Client: The site I'm looking at has a lone histidine, in a loop between a proline and two glycines. The protein is an NADPH-dependent oxidoreductase from Nocardioides daphniae.

The target sequence is: MKIGYLVGSLSSISINRATFEAVRKNAPEGVEITEISIADLPLYSQDHDHDFPEVARQLKSAIEAADAVVVATPTFNDSFSGVAKNAIDWASRPWGQHSFNGKPVAVAGSSIAPHGGTPGTTAMAAVLAFGEAKVLETPST

The starting 68-residue minibinder is: MKKKYEFDLGPAILSIEIKGNLLILEFRKKPDGVFDDKEVKKKLEEKLKEAALIIIDFLIKKKEKLNQ

Computed backbone of the complex, before any changes:
């Protein structure tokens, strides 16, 4: 079983990265945990829908090849991180080719604020559920 | 069967909740908690084995449902 792990923070000291490393270290035999890198993604633009950067193609391939994906994000401004959303935007394009369509997902969050990571994880879950529920008819980002 | 798990890390709580098709994992600071990044990281490593197994088991079961 392949599990893709998307760490929605670029900080090397993030709690989300520490969680990813712990999950990978403790994976049982027969389960492969692989990071889905977002570090080198440019900002998404529709201008590239017919000329995808290699890093965005690799992102989509990694999501599509995984049996399940964990999407980890901090809570910034009562929502998920901008870098995580950018990855979702790339993964949702070209139109009709959303890489998360039908994909089993877990959402992980972190915050040192008193309210925890709930706002970011709730918002990200809604984004992913929307993309997952819209399999063939009306993909959206 | 439990659908919500909490792990006390001292100054913070790690919670895992299964809601329908989603696994939601949250890290929350306690109101009076004082964070030291090194201390939090050490306690994460000590407690996350149980949390990791819950996450992996959920993903395995969700994939099995999709395969029928």
């Amino acid at each position: 079983m392949k599990i893709g792990y998307l760490v929605g923070s670029l900080s090397s000291i993030s709690i989300n990265r520490a969680t990813f490393e712990a999950v990978r270290k403790n994976a049982p035999e027969g389960v492969e945990i692989t990071e889905i890198s977002i570090a080198d993604l440019p900002l998404y633009s529709q201008d590239h829908d017919h000329d995808f950067p290699e890093v965005a193609r690799q992102l989509k391939s990694a999501i599509e090849a995984a049996d399940a994906v964990v999407v980890a994000t901090p809570t910034f401004n009562d929502s998920f991180s901008g870098v995580a959303k950018n990855a979702i935007d790339w993964a949702s394009r070209p139109w009709g080719q959303h890489s998360f369509n039908g994909k089993p997902v877990a959402v992980a969050g972190s915050s040192i604020a008193p309210h925890g990571g709930t706002p970011g994880t709730t918002a990200m879950a809604a984004v992913l559920a929307f993309g997952e529920a819209k399999v063939l008819e009306t993909p959206s980002t | 069967m439990k659908k919500k798990y909490e792990f006390d890390l001292g100054p913070a709580i790690l919670s895992i909740e299964i809601k329908g098709n989603l696994l939601i994992l949250e890290f929350r600071k306690k109101p009076d908690g004082v964070f030291d990044d090194k201390e939090v990281k050490k306690k994460l490593e000590e407690k996350l084995k149980e949390a990791a197994l819950i996450i992996i088991d959920f993903l395995i079961k969700k994939k099995e449902k999709l395969n029928q």

Consultant: Every structure and outcome here comes from computation, with no assay behind it. The binder initially lays its third strand along target residues V107 to S111, and its helix across a largely nonpolar surface including V23, P28 and P104.

Client: Quick check on K to F at binder position 62: predicted gain, loss or wash?

Consultant: A wash. The helix lysine rests against target P104, and phenylalanine also reaches V105, K134 and L136. The extra contact brings no evident benefit, so the starting design remains the parent sequence.

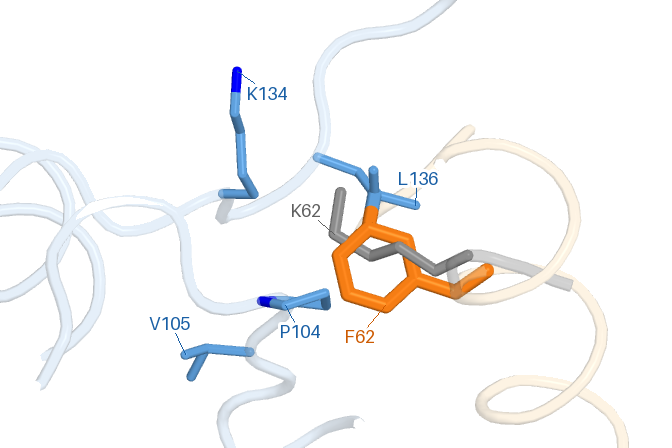
K to F at position 62 beside target P104, V105, K134 and L136, with the old side chain gray, the new one orange and target residues blue. In every panel, a dashed line is a polar contact in that particular model; the text goes by what most predictions agree on, which may be fewer bonds.

Client: Do L to Q at position 25 and F to Y at position 35 tighten or loosen the modelled complex?

Consultant: Neither, so the parent stays. Strand residue 25 keeps its backbone hydrogen bond to target G109 but loses V107 and A108. Loop residue 35 only grazes I112, and as tyrosine also I15.

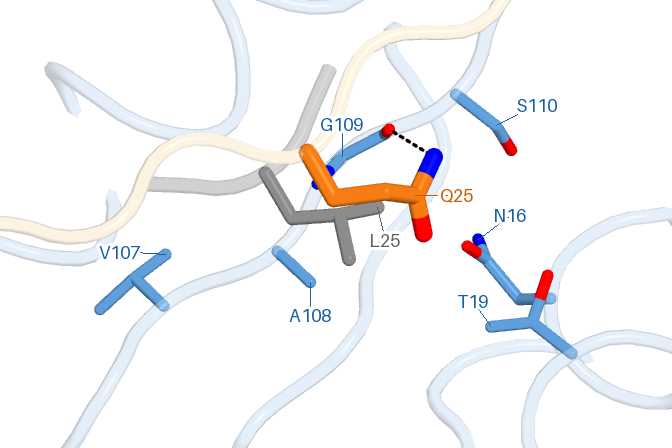
L to Q at position 25, near target V107, A108 and G109.

Client: Do F to L at position 27 and D to Y at position 37 sacrifice predicted strength?

Consultant: No, it is preserved, and the parent stays. Leucine keeps the backbone bonds to target G109 and S111 but leaves I15, while the loop tyrosine settles against I13 and I15. One may offset the other.

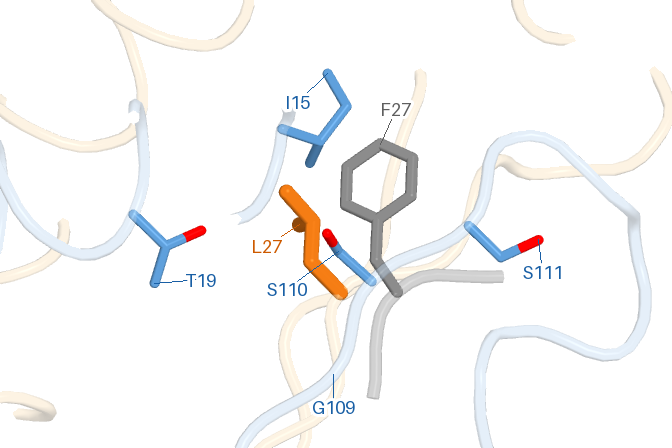
F to L at position 27, near target I15, G109, S110 and S111.

Client: Tag the prediction for F to N at position 27, F to I at position 35 and I to W at position 56: better, worse or tie?

Consultant: A tie, but a doubtful one, because the candidate has no reliable placement. In the parent, which stays, F27 touches target I15, F35 skims I112, and I56 nestles among V23, A27, P28 and V31. I can't say what replaces those contacts.

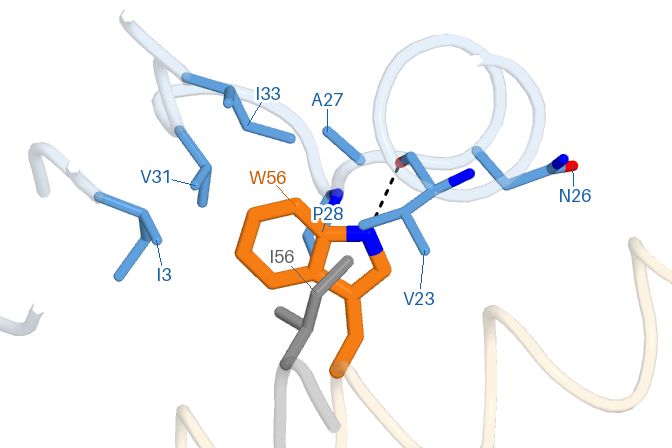
I to W at position 56, near target V23, A27, P28 and V31.

Client: What is the forecast for R to D at position 28: gain, loss or wash?

Consultant: A large gain, and this becomes the parent sequence. The loop arginine lies against target G116, whereas aspartate merely brushes A113. The binder shifts, and its N21 now meets A106 and hydrogen-bonds to the backbones of V105 and V107. I infer that the benefit comes from a new strand alignment, since aspartate itself touches so little.

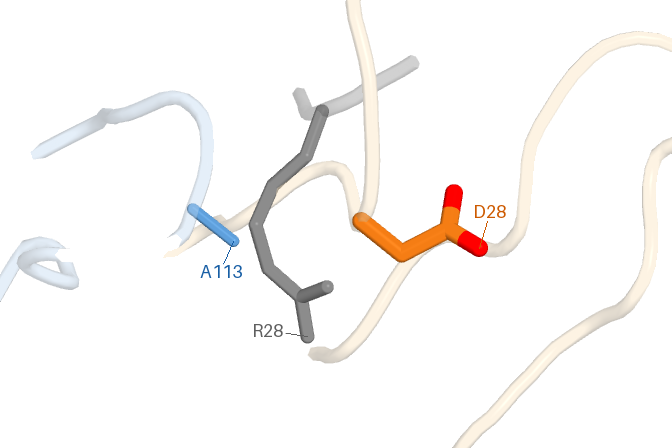
R to D at position 28 near target A113, with the old binder laid onto the new pose.

Client: Is the modelled complex tighter or looser with K to D at position 19, F to M at position 35 and A to S at position 52?

Consultant: Much looser, so we discard it. Residue 19 trades a faint touch on target T118 for one on P139, and methionine loses the contact F35 has with A18. Serine keeps V23 and adds hydrogen bonds to A22 and N26, but binder N21 leaves V105 and A106. No single change can be blamed.

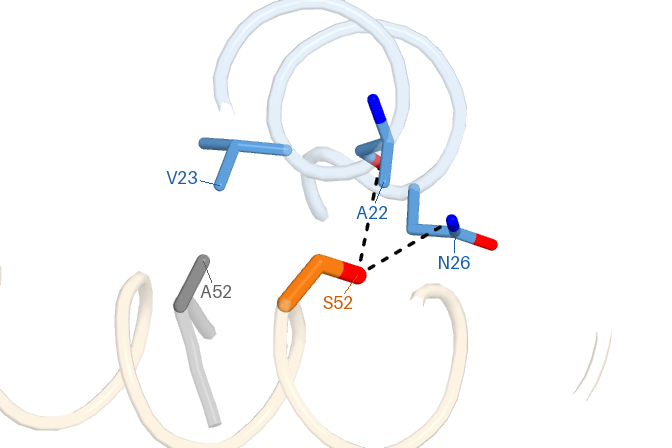
A to S at position 52 near target A22, V23 and N26, with the old binder laid onto the new pose.

Client: Does K to H at position 49 cost predicted strength?

Consultant: Yes, so the lysine stays. Both helix residues touch target A22 and N26, and histidine adds a bond to the N26 backbone. However, binder E26 and F27 lose their hold on A113, which may outweigh it.

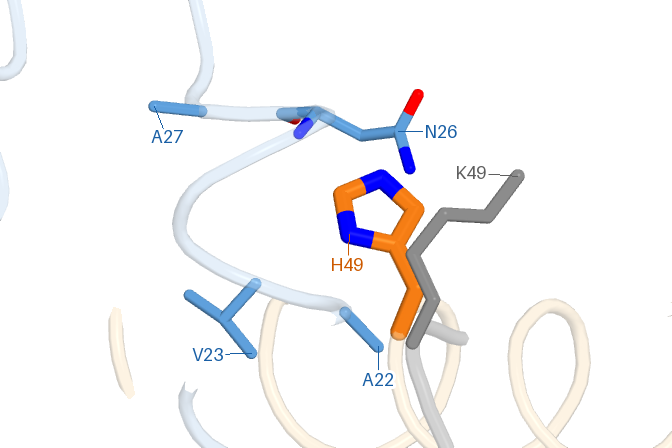
K to H at position 49, near target A22, V23, N26 and A27.

Client: Better, worse or tie in the model for L to K at position 53 with K to Q at position 62?

Consultant: Far worse, and neither is adopted. Leucine covers target P28, a natural nonpolar partner, while lysine finds no lasting contact. Residue 62 moves from P104 to L136, the binder shifts, and its N21 loses V105 through V107.

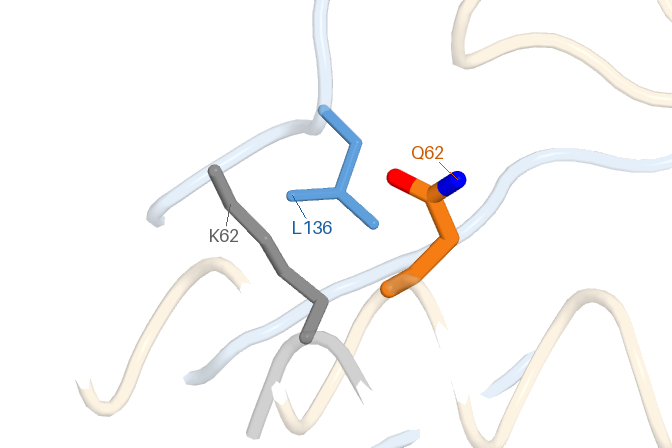
K to Q at position 62 near target L136, with the old binder laid onto the new pose.

Client: Gain, loss or wash predicted for L to V at position 14 with E to Q at position 26?

Consultant: A gain, and both enter the parent sequence. Residue 14 has no stable target contact either way. E26 lies against target A113 and G116, while the uncharged glutamine lightly touches S111 and A113 through G116, including the histidine, H115. Binder E45 also gains K25 and N26. These contacts don't clearly explain the improvement or which change drives it.

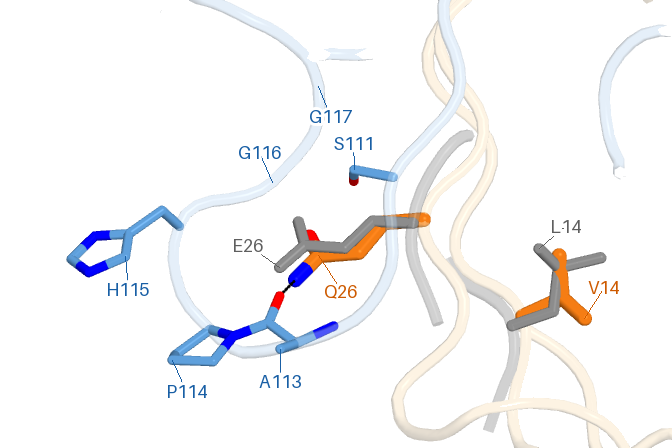
E to Q at position 26 and L to V at position 14, shown with target S111 and A113 through G117.

Client: Does K to V at position 29 tighten or loosen the computed complex?

Consultant: It loosens it greatly, so the lysine stays. That loop residue hardly meets target I112, whereas valine presses against it and forms a backbone bond with S111. But the binder shifts and its N21 loses V105 through V107. Valine favors strands and may encourage a competing alignment.

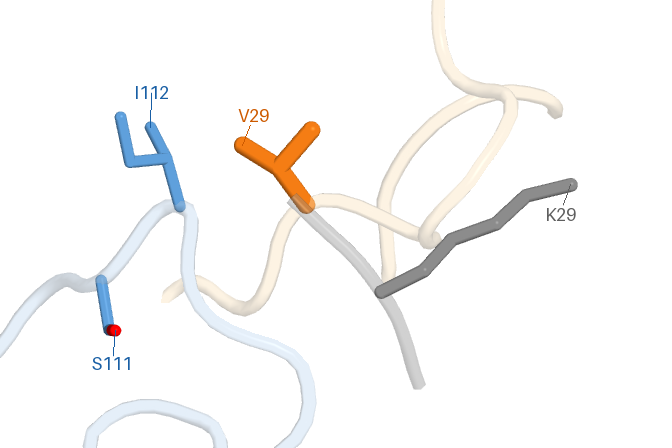
K to V at position 29 near target S111 and I112, with the old binder laid onto the new pose.

Client: Is predicted strength sacrificed by L to V at position 25, F to L at position 27 and K to Y at position 41?

Consultant: Yes, heavily, and the parent stands. Valine keeps the backbone bonds to target G109 and S111 and adds S110. Leucine keeps I15 and gains I112 but loses the backbone bond to A113. Tyrosine trades a salt bridge with target E21 for contacts with I13 through I15. The binder shifts, again dislodging its N21, though I can't single out a cause.

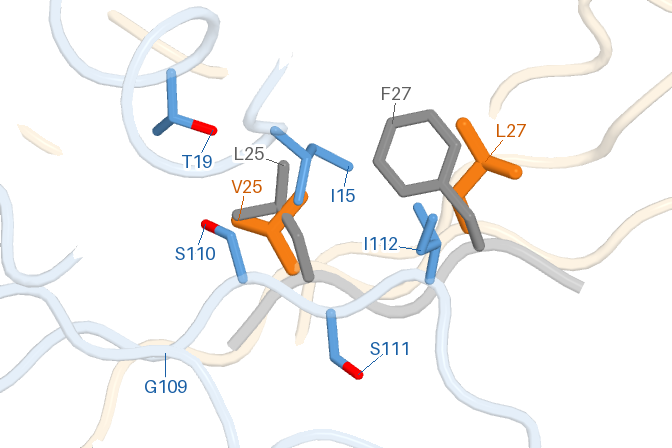
L to V at position 25 and F to L at position 27, near target I15, G109, S111 and I112.

Client: How would you tag the prediction for P to W at position 31?

Consultant: Far worse, so proline stays. It only skims target I112, and with tryptophan the model finds no trustworthy arrangement. Perhaps the loop needs proline's rigidity or lacks room for the large ring, but the contacts can't tell us.

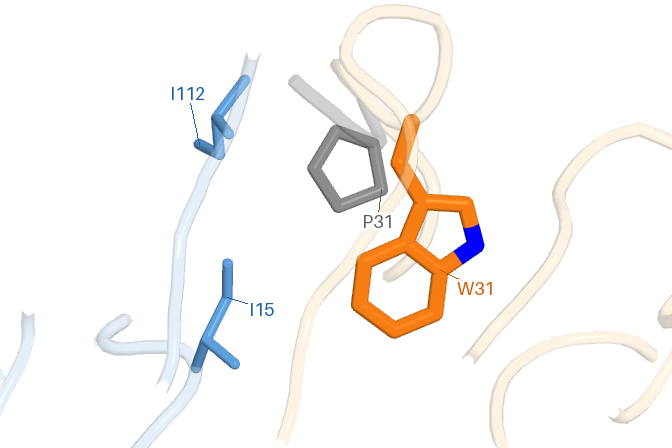
P to W at position 31 near target I15 and I112, with the variant laid onto the earlier design's pose.

Client: D to S at position 28, A to S at position 52 and K to Q at position 62: expected gain, loss or wash?

Consultant: A gain, and all enter the parent sequence. Residue 28 still just brushes target A113, and residue 62 stays on P104. S52 keeps V23 and adds a hydrogen bond to N26, a plausible fit of small hydroxyl to amide. Yet S52 and Q62 each appear in an earlier losing candidate, so the credit belongs to the combination.

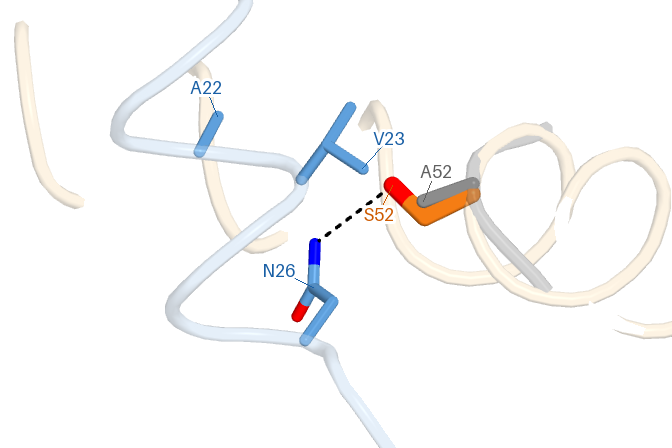
A to S at position 52, near target A22, V23 and N26.

Client: Tighter or looser in the model with K to V at position 29, K to F at position 30 and L to A at position 66?

Consultant: Much looser, so none is kept. V29 swaps a slight touch on target I112 for I15 and a backbone bond with S111. Residue 30 moves from I112 to P114, and the short alanine nearly loses P104. The binder shifts and its N21 lets go, echoing the result with V29 alone.

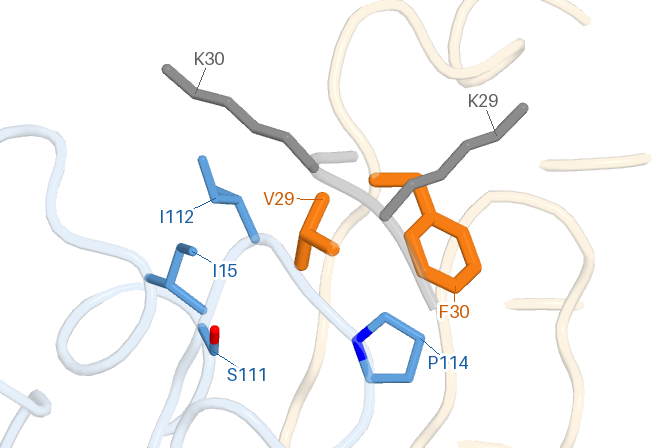
K to F at position 30 and K to V at position 29 near target I15, S111, I112 and P114, with the old binder laid onto the new pose.

Client: Do S to D at position 28 and L to I at position 53 give up predicted strength?

Consultant: Yes, a great deal, so the parent stands. Aspartate loses serine's faint contact with target A113, and isoleucine leaves P28, only grazing N26. Binder F27 also loses its backbone bond to A113. Earlier parents accommodate D28, so I suspect position 53, though this pair doesn't isolate it.

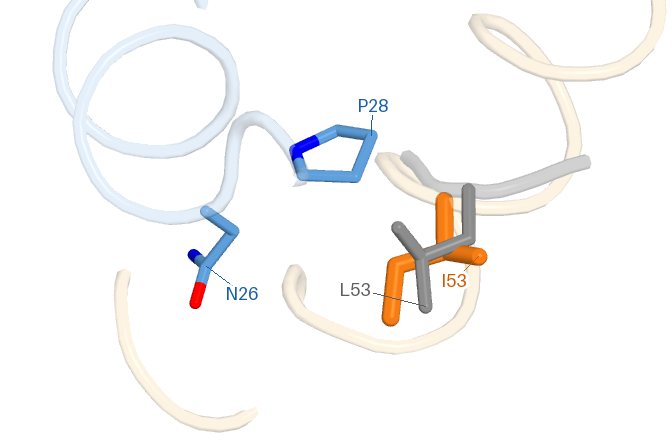
L to I at position 53, near target N26 and P28.

Client: Better, worse or tie predicted for N to K at position 21?

Consultant: Far worse, so asparagine stays. Lysine abandons target V105 through V107 for L136 and E137, the binder shifts, and its L23 loses the backbone bond to G109. The short amide probably secures this end of the strand pairing in a way the long, charged lysine cannot.

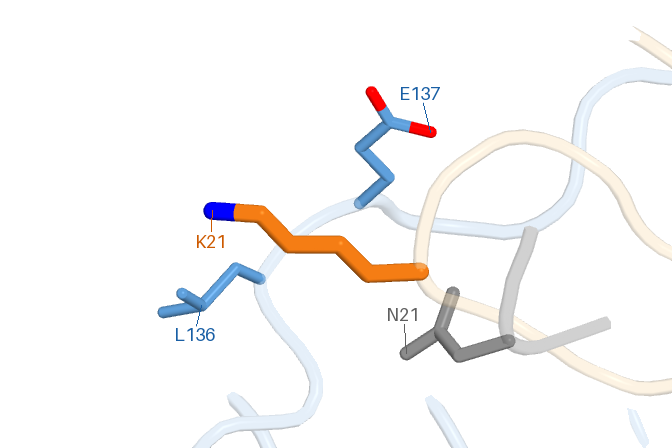
N to K at position 21 near target L136 and E137, with the old binder laid onto the new pose.

Client: Which design comes out best overall?

Consultant: The one carrying V14, Q26, S28, S52 and Q62. It is predicted to bind far better than the start, with a confidently modelled interface.

Its sequence is: MKKKYEFDLGPAIVSIEIKGNLLILQFSKKPDGVFDDKEVKKKLEEKLKEASLIIIDFLIKQKEKLNQ

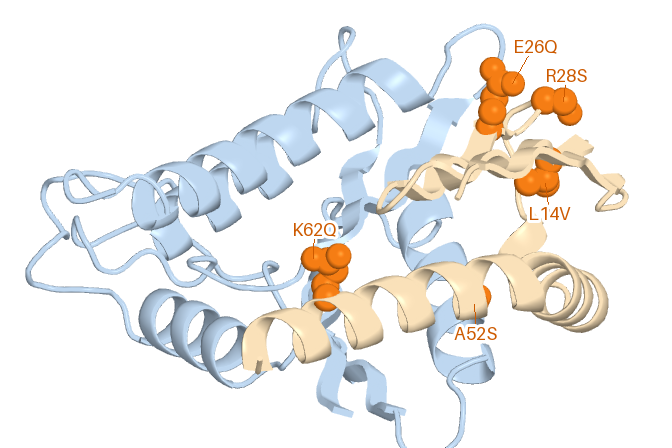
The whole final complex, with the target pale blue, the binder pale orange and side chains that differ from the start as orange spheres.

Client: So what does this target want from a binder?

Consultant: The predictions favor a well-aligned strand, with binder N21, L23, L25 and F27 making backbone bonds along target V107, G109, S111 and A113. They favor asparagine at 21, nonpolar side chains at 22 through 25, and phenylalanine at 27 against target I15. Beside the histidine loop, the best design has neutral glutamine at 26, bonded to the H115 backbone, and a short polar residue at 28.

On the helix, they favor nonpolar residues: L53 on target P28, I56 among I3, V31 and I33, and L59 against A68 and P104 through A106. Polar partners border these, with S52 bonding to target N26 and K63 pairing with D67.

They disfavor lysine at 21, arginine at 28, valine at 29, tryptophan at 31, histidine at 49 and, less certainly, replacing L53. Above all, they weigh against gaining a local contact at the expense of the strand alignment.